# Antibody Fv mutations at the CHCHD7 interface

The target was human coiled-coil-helix-coiled-coil-helix domain-containing protein 7 (CHCHD7).

Target sequence: MPSVTQRLRDPDINPCLSESDASTRCLDENNYDRERCSTYFLRYKNCRRFWNSIVMQRRKNGVKPFMPTAAERDEILRAVGNMPY

Starting Fv, numbered sequentially along each chain: VH: EVQLVESGAEVKKPGSSVKVSCKASGGTFSDYAISWVRQAPGQGPEWMGLIIPIFGTAKYAPKFQGRVTITADDFAGTVYMELSSLRSEDTAMYYCAREDWSPYYYMDVWGKGTTVTVSS VL: QSVLTQPPSVSAAPGQKVTISCSGSSSNIGKNYVSWYQQLPGTAPKLLIYDNNKRPSGIPDRFSGSKSGTSATLGITGLQTGDEANYYCGTWDRSLSAGVVFGGGTKLTVL

Backbone model:
Amino acid sequence: MPSVTQRLRDPDINPCLSESDASTRCLDENNYDRERCSTYFLRYKNCRRFWNSIVMQRRKNGVKPFMPTAAERDEILRAVGNMPY
Amino acid sequence: EVQLVESGAEVKKPGSSVKVSCKASGGTFSDYAISWVRQAPGQGPEWMGLIIPIFGTAKYAPKFQGRVTITADDFAGTVYMELSSLRSEDTAMYYCAREDWSPYYYMDVWGKGTTVTVSS
Amino acid sequence: QSVLTQPPSVSAAPGQKVTISCSGSSSNIGKNYVSWYQQLPGTAPKLLIYDNNKRPSGIPDRFSGSKSGTSATLGITGLQTGDEANYYCGTWDRSLSAGVVFGGGTKLTVL
Repeated sequence: MPSVTQRLRDPDINPCLSESDASTRCLDENNYDRERCSTYFLRYKNCRRFWNSIVMQRRKNGVKPFMPTAAERDEILRAVGNMPY
Repeated sequence: EVQLVESGAEVKKPGSSVKVSCKASGGTFSDYAISWVRQAPGQGPEWMGLIIPIFGTAKYAPKFQGRVTITADDFAGTVYMELSSLRSEDTAMYYCAREDWSPYYYMDVWGKGTTVTVSS
Repeated sequence: QSVLTQPPSVSAAPGQKVTISCSGSSSNIGKNYVSWYQQLPGTAPKLLIYDNNKRPSGIPDRFSGSKSGTSATLGITGLQTGDEANYYCGTWDRSLSAGVVFGGGTKLTVL
């Protein structure tokens, strides 16, 4: 079974991959000073909140897959207009 | 309320490795960092490192760099600490501890601890 | 030896007050928030004070914390026999090998 880290690198599983990479880069560049990275952490949290809400809507409506594919996510973000995170 | 539970006590020989798990009730690590802290008999706590499971990134104390590996499985709600090349000095109580990954550094929930004993 | 220095022991009678000091440096206490942990015999540490002087829910106000320069102090008033424990300070150290550092601990005896 692939590790948690390998699964989190899969764009079809992790909708917030670029946000997590930005957070990790900030930590590495700032010697793990979390105070300097709080804006990146907030973007990641907002990204997770947004896609969790989409998953909940799709579960309620019976739309599968519950987590949209990468292509479907691009369409959803385009339809929203402004980046929600 | 979140509870942390470490895996059972272990007795190990010098030169071997140990892998201890820490399970969080409630299922996810998404807003937390998990630290591993050990405490040898009669001594104060000693920080070994932390992981931020959602990022998969770990930071290690210099004393343990090269011997410790901290990993996470967010589906299982479990964090692991593996310590290699064991010596008798590694005999201690091992704790996992949660911290909110806000910019402030404190450990608000501690596991009950598990003993690792290294003897011939 | 511990990065943060605490007295090895303190004692006082029930109802009295004690203070426990924690001495560090500019790379740790001087620039970062201090936490305090209580460890009762045979138990895991428990968070007692965070952000220098704040108490989590359930910690009575007879426990207090403060910080000045590179030193921190835990105050305990109205001592009870149940306060007999080891007390540890902890903080982040921003030196080259950044990470969490703890004091060596102070054993409080209530006589």

All structures and outcomes described here were computed, not measured.

## CDR-H2, CDR-H3 and the target's aromatic residues

The first variant combined heavy-chain Phe55Met + Lys59Met + Trp101Gln with light-chain Leu96Ser. Phe55 had rested against target Ser20, Ser23, Leu27, Phe41 and Tyr44, Lys59 against target Tyr32, and Trp101 against target Phe41. Leu96 had grazed target Asn31.

In this variant, the predicted hold on the target was far weaker, and the starting design remained the running best. No reliable pose emerged. Removing two rings from an aromatic patch was a plausible cause, though no mutation was tested alone.

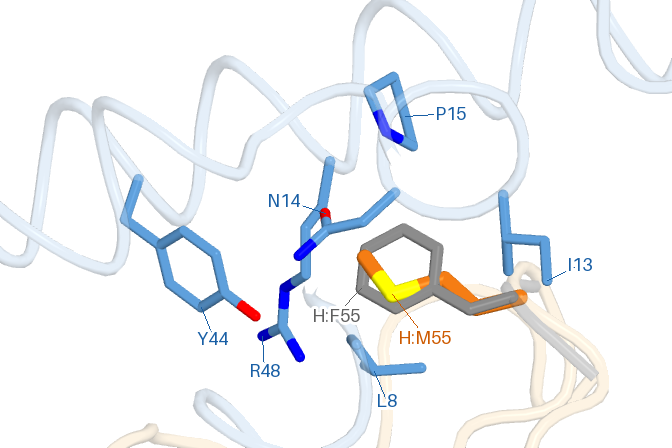
Heavy-chain Phe55Met (old side chain gray, new orange), with the old binder laid onto the new pose near target Leu8, Tyr44 and Arg48 (blue). Here and below, any dashes link polar atoms that lie close in one sampled model; the text follows the consensus of the predictions, so the two can differ.

Next came heavy-chain Leu50Met + Ile54Met + Pro62Gln + Pro103Arg. Leu50 had brushed target Tyr32, Ile54 had leaned on target Tyr44, and Pro103 on target Glu35. Framework Pro62 had no lasting contact.

Once these mutations were made, the binder was predicted to grip more tightly than the running best, and all four were kept. Met50 settled against target Tyr32, while Met54 made only glancing contacts. Arg103 and heavy-chain Trp101 gained backbone hydrogen bonds to target Arg34, and Trp101 also reached target Tyr44. Replacing proline may have freed the loop to pair with the target, although the credit could not be divided.

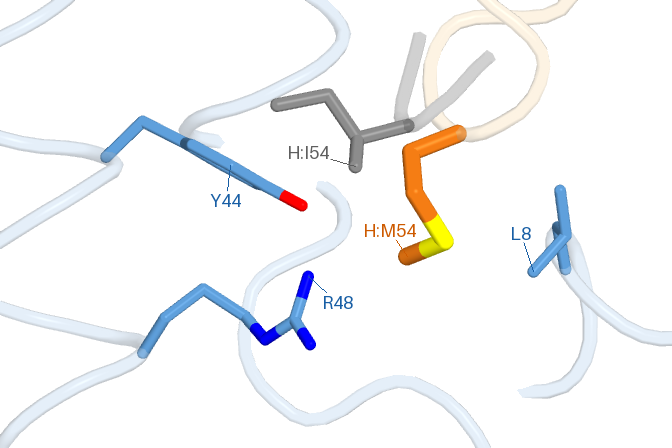
Heavy-chain Ile54Met beside target Leu8, Tyr44 and Arg48.

Heavy-chain Ser102Gln + Tyr105Arg altered CDR-H3. Ser102 had touched target Phe41 and hydrogen-bonded to target Lys45. Tyr105 had lain against target Arg34 and bonded to the backbone of target Tyr32.

In the model, this looked like neither a better nor a worse binder than the running best, and it was dropped. Both hydrogen bonds survived. Arg105 formed a salt bridge with target Asp33 but sat near the positive target Arg34, so attraction and repulsion may have cancelled. Heavy-chain Thr57 also lost its contacts.

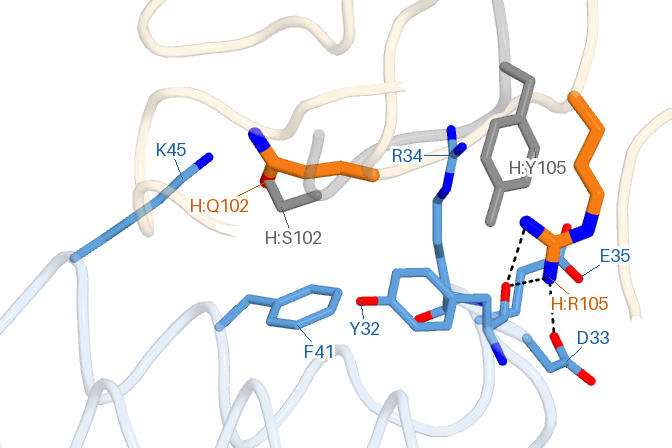
Heavy-chain Ser102Gln + Tyr105Arg with target Tyr32, Asp33, Arg34, Phe41 and Lys45.

## The light-chain loops and CDR-H2

Light-chain Lys31Asn + Gly90Gln + Ser97Tyr replaced three residues that had no consistent target contact. Predicted binding afterwards was unchanged, and the running best stood. The new residues did not engage the target either, which probably explained the result despite some shifted heavy-chain contacts.

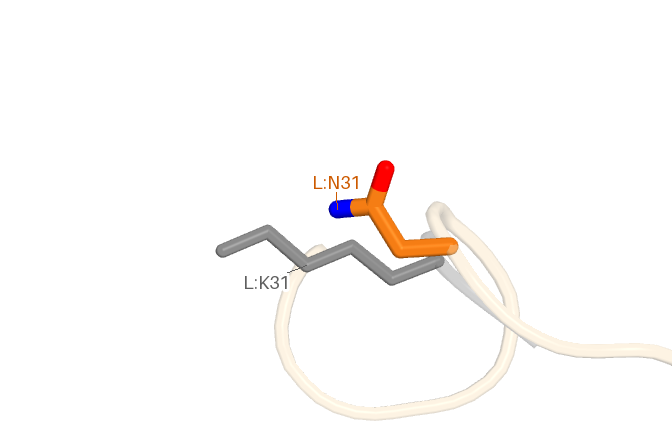
Light-chain Lys31Asn, with the old binder laid onto the new pose and no target residue close enough to draw.

Heavy-chain Met54Ile + Thr57Lys came with light-chain Ser35Asn. Met54 had skimmed target Ser20, Tyr44 and Arg48. Thr57 had touched target Thr24 and hydrogen-bonded to target Tyr32, while Ser35 had no stable contact.

Scored against the target, this variant showed a gain in predicted affinity and became the running best. Ile54 again sat against target Tyr44, and Asn35 stayed out of contact. Lys57 lay along target Thr24 and Tyr32 and formed a salt bridge with target Asp28. Lysine plausibly suited this site, offering a hydrocarbon stem for packing and a charged tip for the acid. The restored isoleucine and a regained salt bridge from heavy-chain Asp73 to target Arg7 may also have helped.

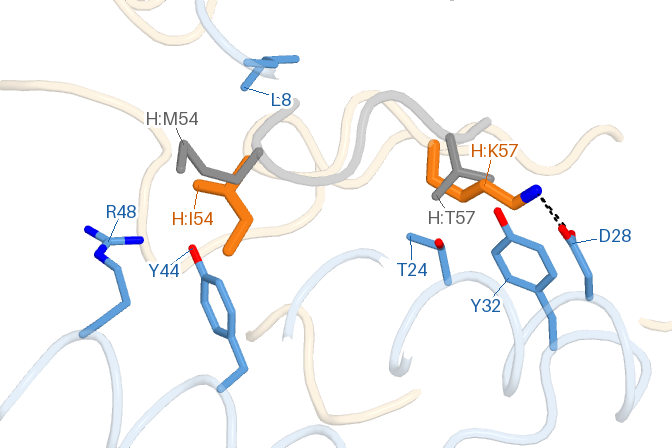
Heavy-chain Met54Ile + Thr57Lys with target Thr24, Asp28, Tyr32 and Tyr44.

Light-chain Lys31Ser changed a single residue with no steady partner on the target. The variant was predicted to bind about as well as the running best and was not kept. Serine found no partner either. Target Arg7 switched from heavy-chain Asp73 to its neighbour Asp74, apparently an even trade.

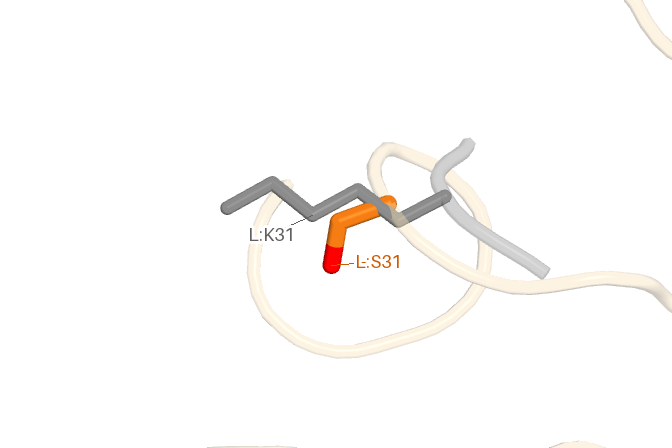
Light-chain Lys31Ser, with no target residue near enough to show.

## CDR-H1 and the CDR-H3 contacts with target Arg34

Before heavy-chain Arg103Lys + Tyr104Phe, both residues had made backbone hydrogen bonds to target Arg34, and Tyr104 had pressed against target Glu35.

In this variant, the modelled hold was essentially unchanged, so the running best stayed. Lys103 kept its backbone bond, while Phe104 kept only the packing. Such conservative swaps probably preserved most of the local chemistry.

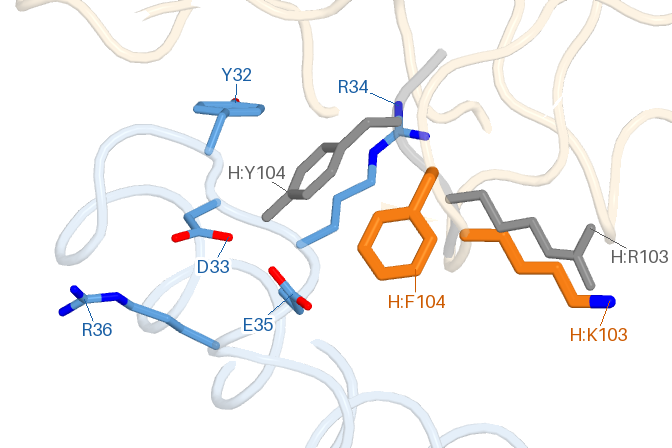
Heavy-chain Arg103Lys + Tyr104Phe beside target Tyr32 through Arg36.

Heavy-chain Asp31Ser + Arg103Lys replaced an aspartate lacking regular contact and the arginine whose backbone bonded to target Arg34.

With this pair made, the binder was expected to grip slightly more tightly, and both were carried forward. Ser31 made no lasting contact, Lys103 retained the bond, and heavy-chain Tyr105 gained a hydrogen bond to target Arg34. That bond may have supplied the small gain, but neither mutation was isolated.

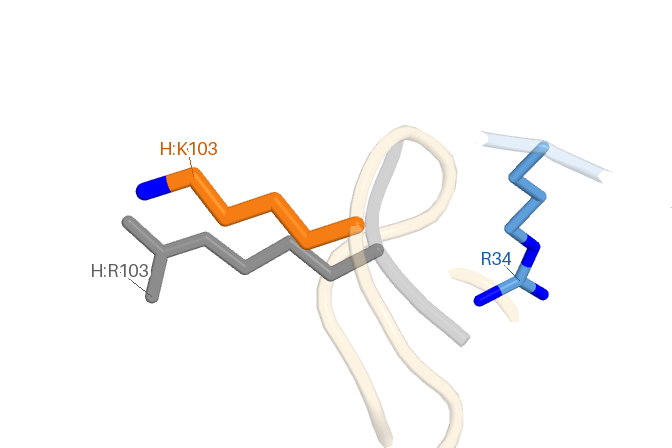
Heavy-chain Arg103Lys next to target Arg34.

Heavy-chain Glu99Asp + Tyr104Phe + Met107Phe was combined with light-chain Lys31Asn + Ser97Tyr. Glu99 had formed a salt bridge with target Arg34, and Tyr104 had touched and hydrogen-bonded to target Glu35. The other three had no persistent contacts.

This variant looked like a slightly better binder in the prediction and became the running best. The shorter Asp99 kept the salt bridge, Phe104 only grazed target Arg34 and Glu35, and the rest remained unengaged. The contacts did not explain the gain.

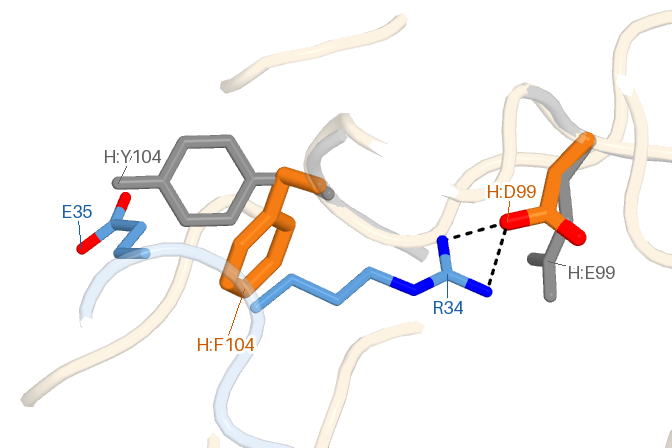
Heavy-chain Glu99Asp + Tyr104Phe with target Arg34 and Glu35.

Heavy-chain Ser30Asn + light-chain Asn31Ser changed two residues without stable target contacts. Computed binding was about the same afterwards, and neither was retained. Both replacements also stayed out of contact, the likely reason for the tie.

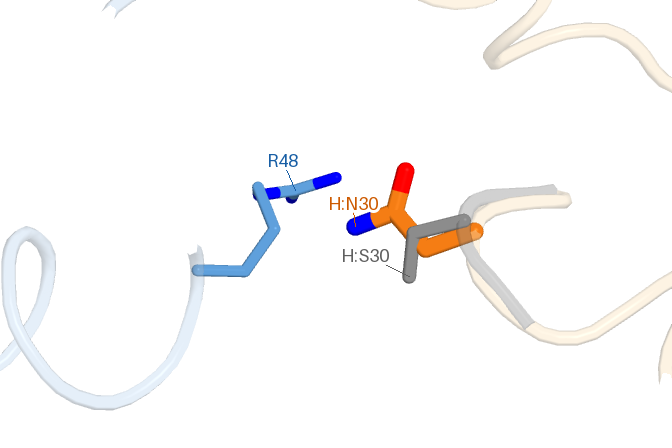
Heavy-chain Ser30Asn near target Arg48.

## The CDR-H3 tip

Heavy-chain Lys103Glu + Phe104Trp accompanied light-chain Asn31Ser. Lys103 had made a backbone bond to target Arg34, Phe104 had brushed target Arg34 and Glu35, and Asn31 had no steady contact.

Scored against the target, the variant showed no real change in predicted affinity and was set aside. Glu103 formed a salt bridge with target Lys45, while Trp104 now supplied a backbone bond to target Arg34. The loop seemed to have exchanged contacts of similar worth.

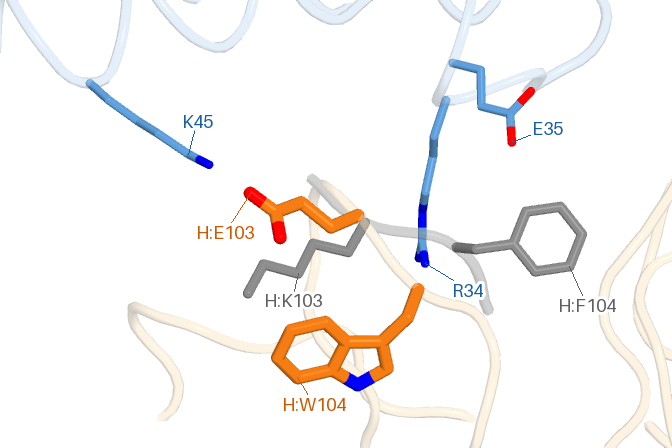
Heavy-chain Lys103Glu + Phe104Trp with target Arg34, Glu35 and Lys45.

Heavy-chain Trp101Ile + Lys103Gln + Phe104Lys revisited those two loop positions along with Trp101, which had covered target Phe41, Tyr44 and Lys45 and made a backbone bond to target Arg34.

It was predicted to bind much like the running best and was not adopted. All three new residues made backbone bonds to target Arg34. Ile101 touched target Arg34 and Phe41, and Lys104 formed a salt bridge with target Glu35. That bridge may have offset losing the ring and the contacts of heavy-chain Ser102.

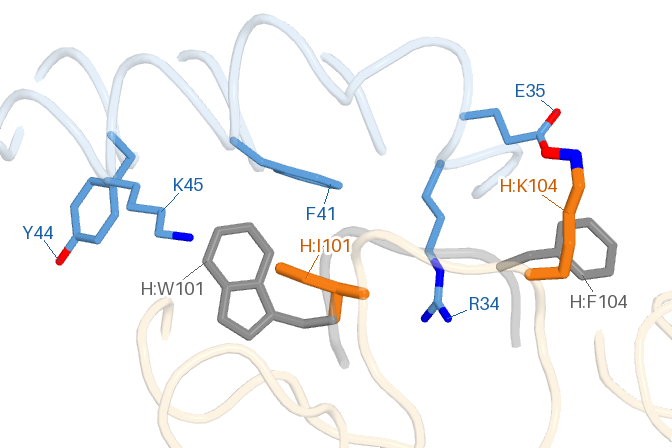
Heavy-chain Trp101Ile + Phe104Lys with target Arg34, Glu35, Phe41, Tyr44 and Lys45.

Heavy-chain Ser102Gln + Lys103Glu + Phe104Trp replaced the serine that touched target Phe41 and bonded to target Lys45, plus the same two residues beside target Arg34.

Once these were made, the predicted grip was looser than that of the running best, which stayed. Gln102 lay against both of the serine's partners without the hydrogen bond, Glu103 kept the backbone bond, and Trp104 met target Leu27, Tyr32 and Arg34. Heavy-chain Lys57, Asp73 and Trp101 each lost a contact. Every mutation had appeared in a neutral variant, suggesting that the combination unsettled the fit.

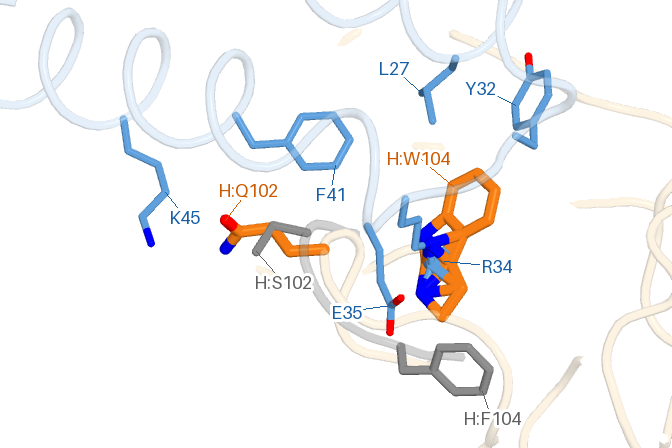
Heavy-chain Ser102Gln + Phe104Trp with target Leu27, Tyr32, Arg34, Phe41 and Lys45.

Heavy-chain Ser102Ile + light-chain Ala98Leu replaced that same serine and an alanine that had just reached target Asn31.

In the model, this looked like a far worse binder than the running best, and it was discarded. Ile102 still touched target Phe41, but its side chain could not hydrogen-bond, and Leu98 had no stable contact. Heavy-chain Trp101 lost target Lys45, and heavy-chain Lys103 lost its bond to target Arg34. A branched, nonpolar residue may have distorted the loop, though the light-chain mutation could have contributed.

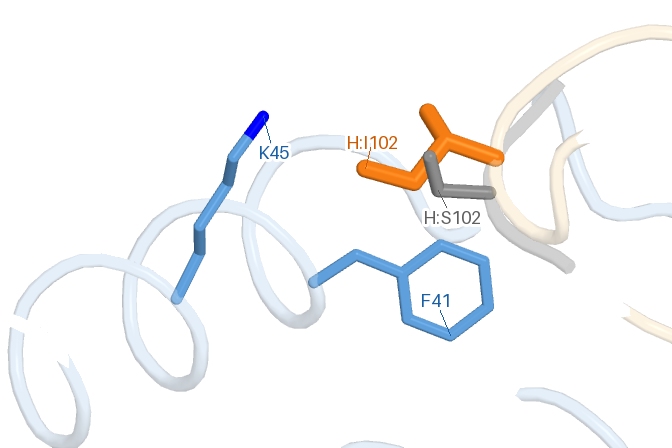
Heavy-chain Ser102Ile beside target Phe41 and Lys45.

## The whole interface

The overall best design was predicted to bind far better than the start, with a confidently modelled interface. It carried heavy-chain Asp31Ser + Leu50Met + Thr57Lys + Pro62Gln + Glu99Asp + Pro103Lys + Tyr104Phe + Met107Phe and light-chain Lys31Asn + Ser35Asn + Ser97Tyr.

Final sequence: VH: EVQLVESGAEVKKPGSSVKVSCKASGGTFSSYAISWVRQAPGQGPEWMGMIIPIFGKAKYAQKFQGRVTITADDFAGTVYMELSSLRSEDTAMYYCARDDWSKFYYFDVWGKGTTVTVSS VL: QSVLTQPPSVSAAPGQKVTISCSGSSSNIGNNYVNWYQQLPGTAPKLLIYDNNKRPSGIPDRFSGSKSGTSATLGITGLQTGDEANYYCGTWDRSLYAGVVFGGGTKLTVL

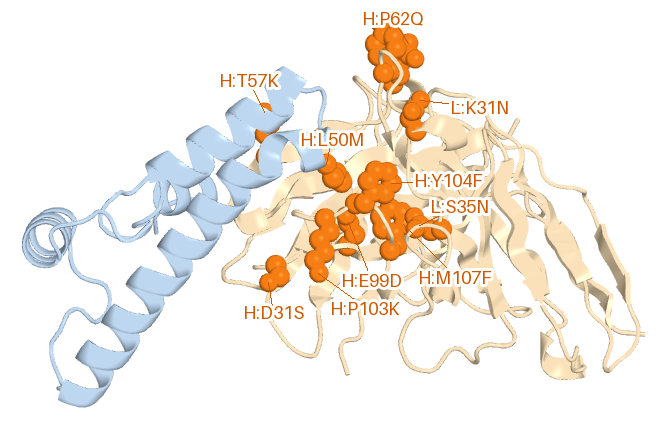
The final complex, with the target pale blue, the binder pale orange and side chains differing from the start as orange spheres.

The predictions favored hydrophobic cover over target Phe41 and Tyr44, provided by heavy-chain Ile54, Phe55 and Trp101. They also favored surrounding target Tyr32 with long or aromatic side chains: heavy-chain Met50, Lys57 and Lys59, and light-chain Trp92.

The preferred charge pairs joined heavy-chain Lys57 to target Asp28, an acid at heavy-chain 99 to target Arg34, heavy-chain Asp73 to target Arg7, and light-chain Arg94 to target Asp33. CDR-H3 also held target Arg34 through backbone bonds, and several non-proline residues served at heavy-chain 103.

The predictions argued against removing the rings at heavy-chain 55 and 101 together. Small, polar serine was the safest choice at heavy-chain 102, where glutamine was tolerated in one combination but not another, and isoleucine accompanied a large predicted loss.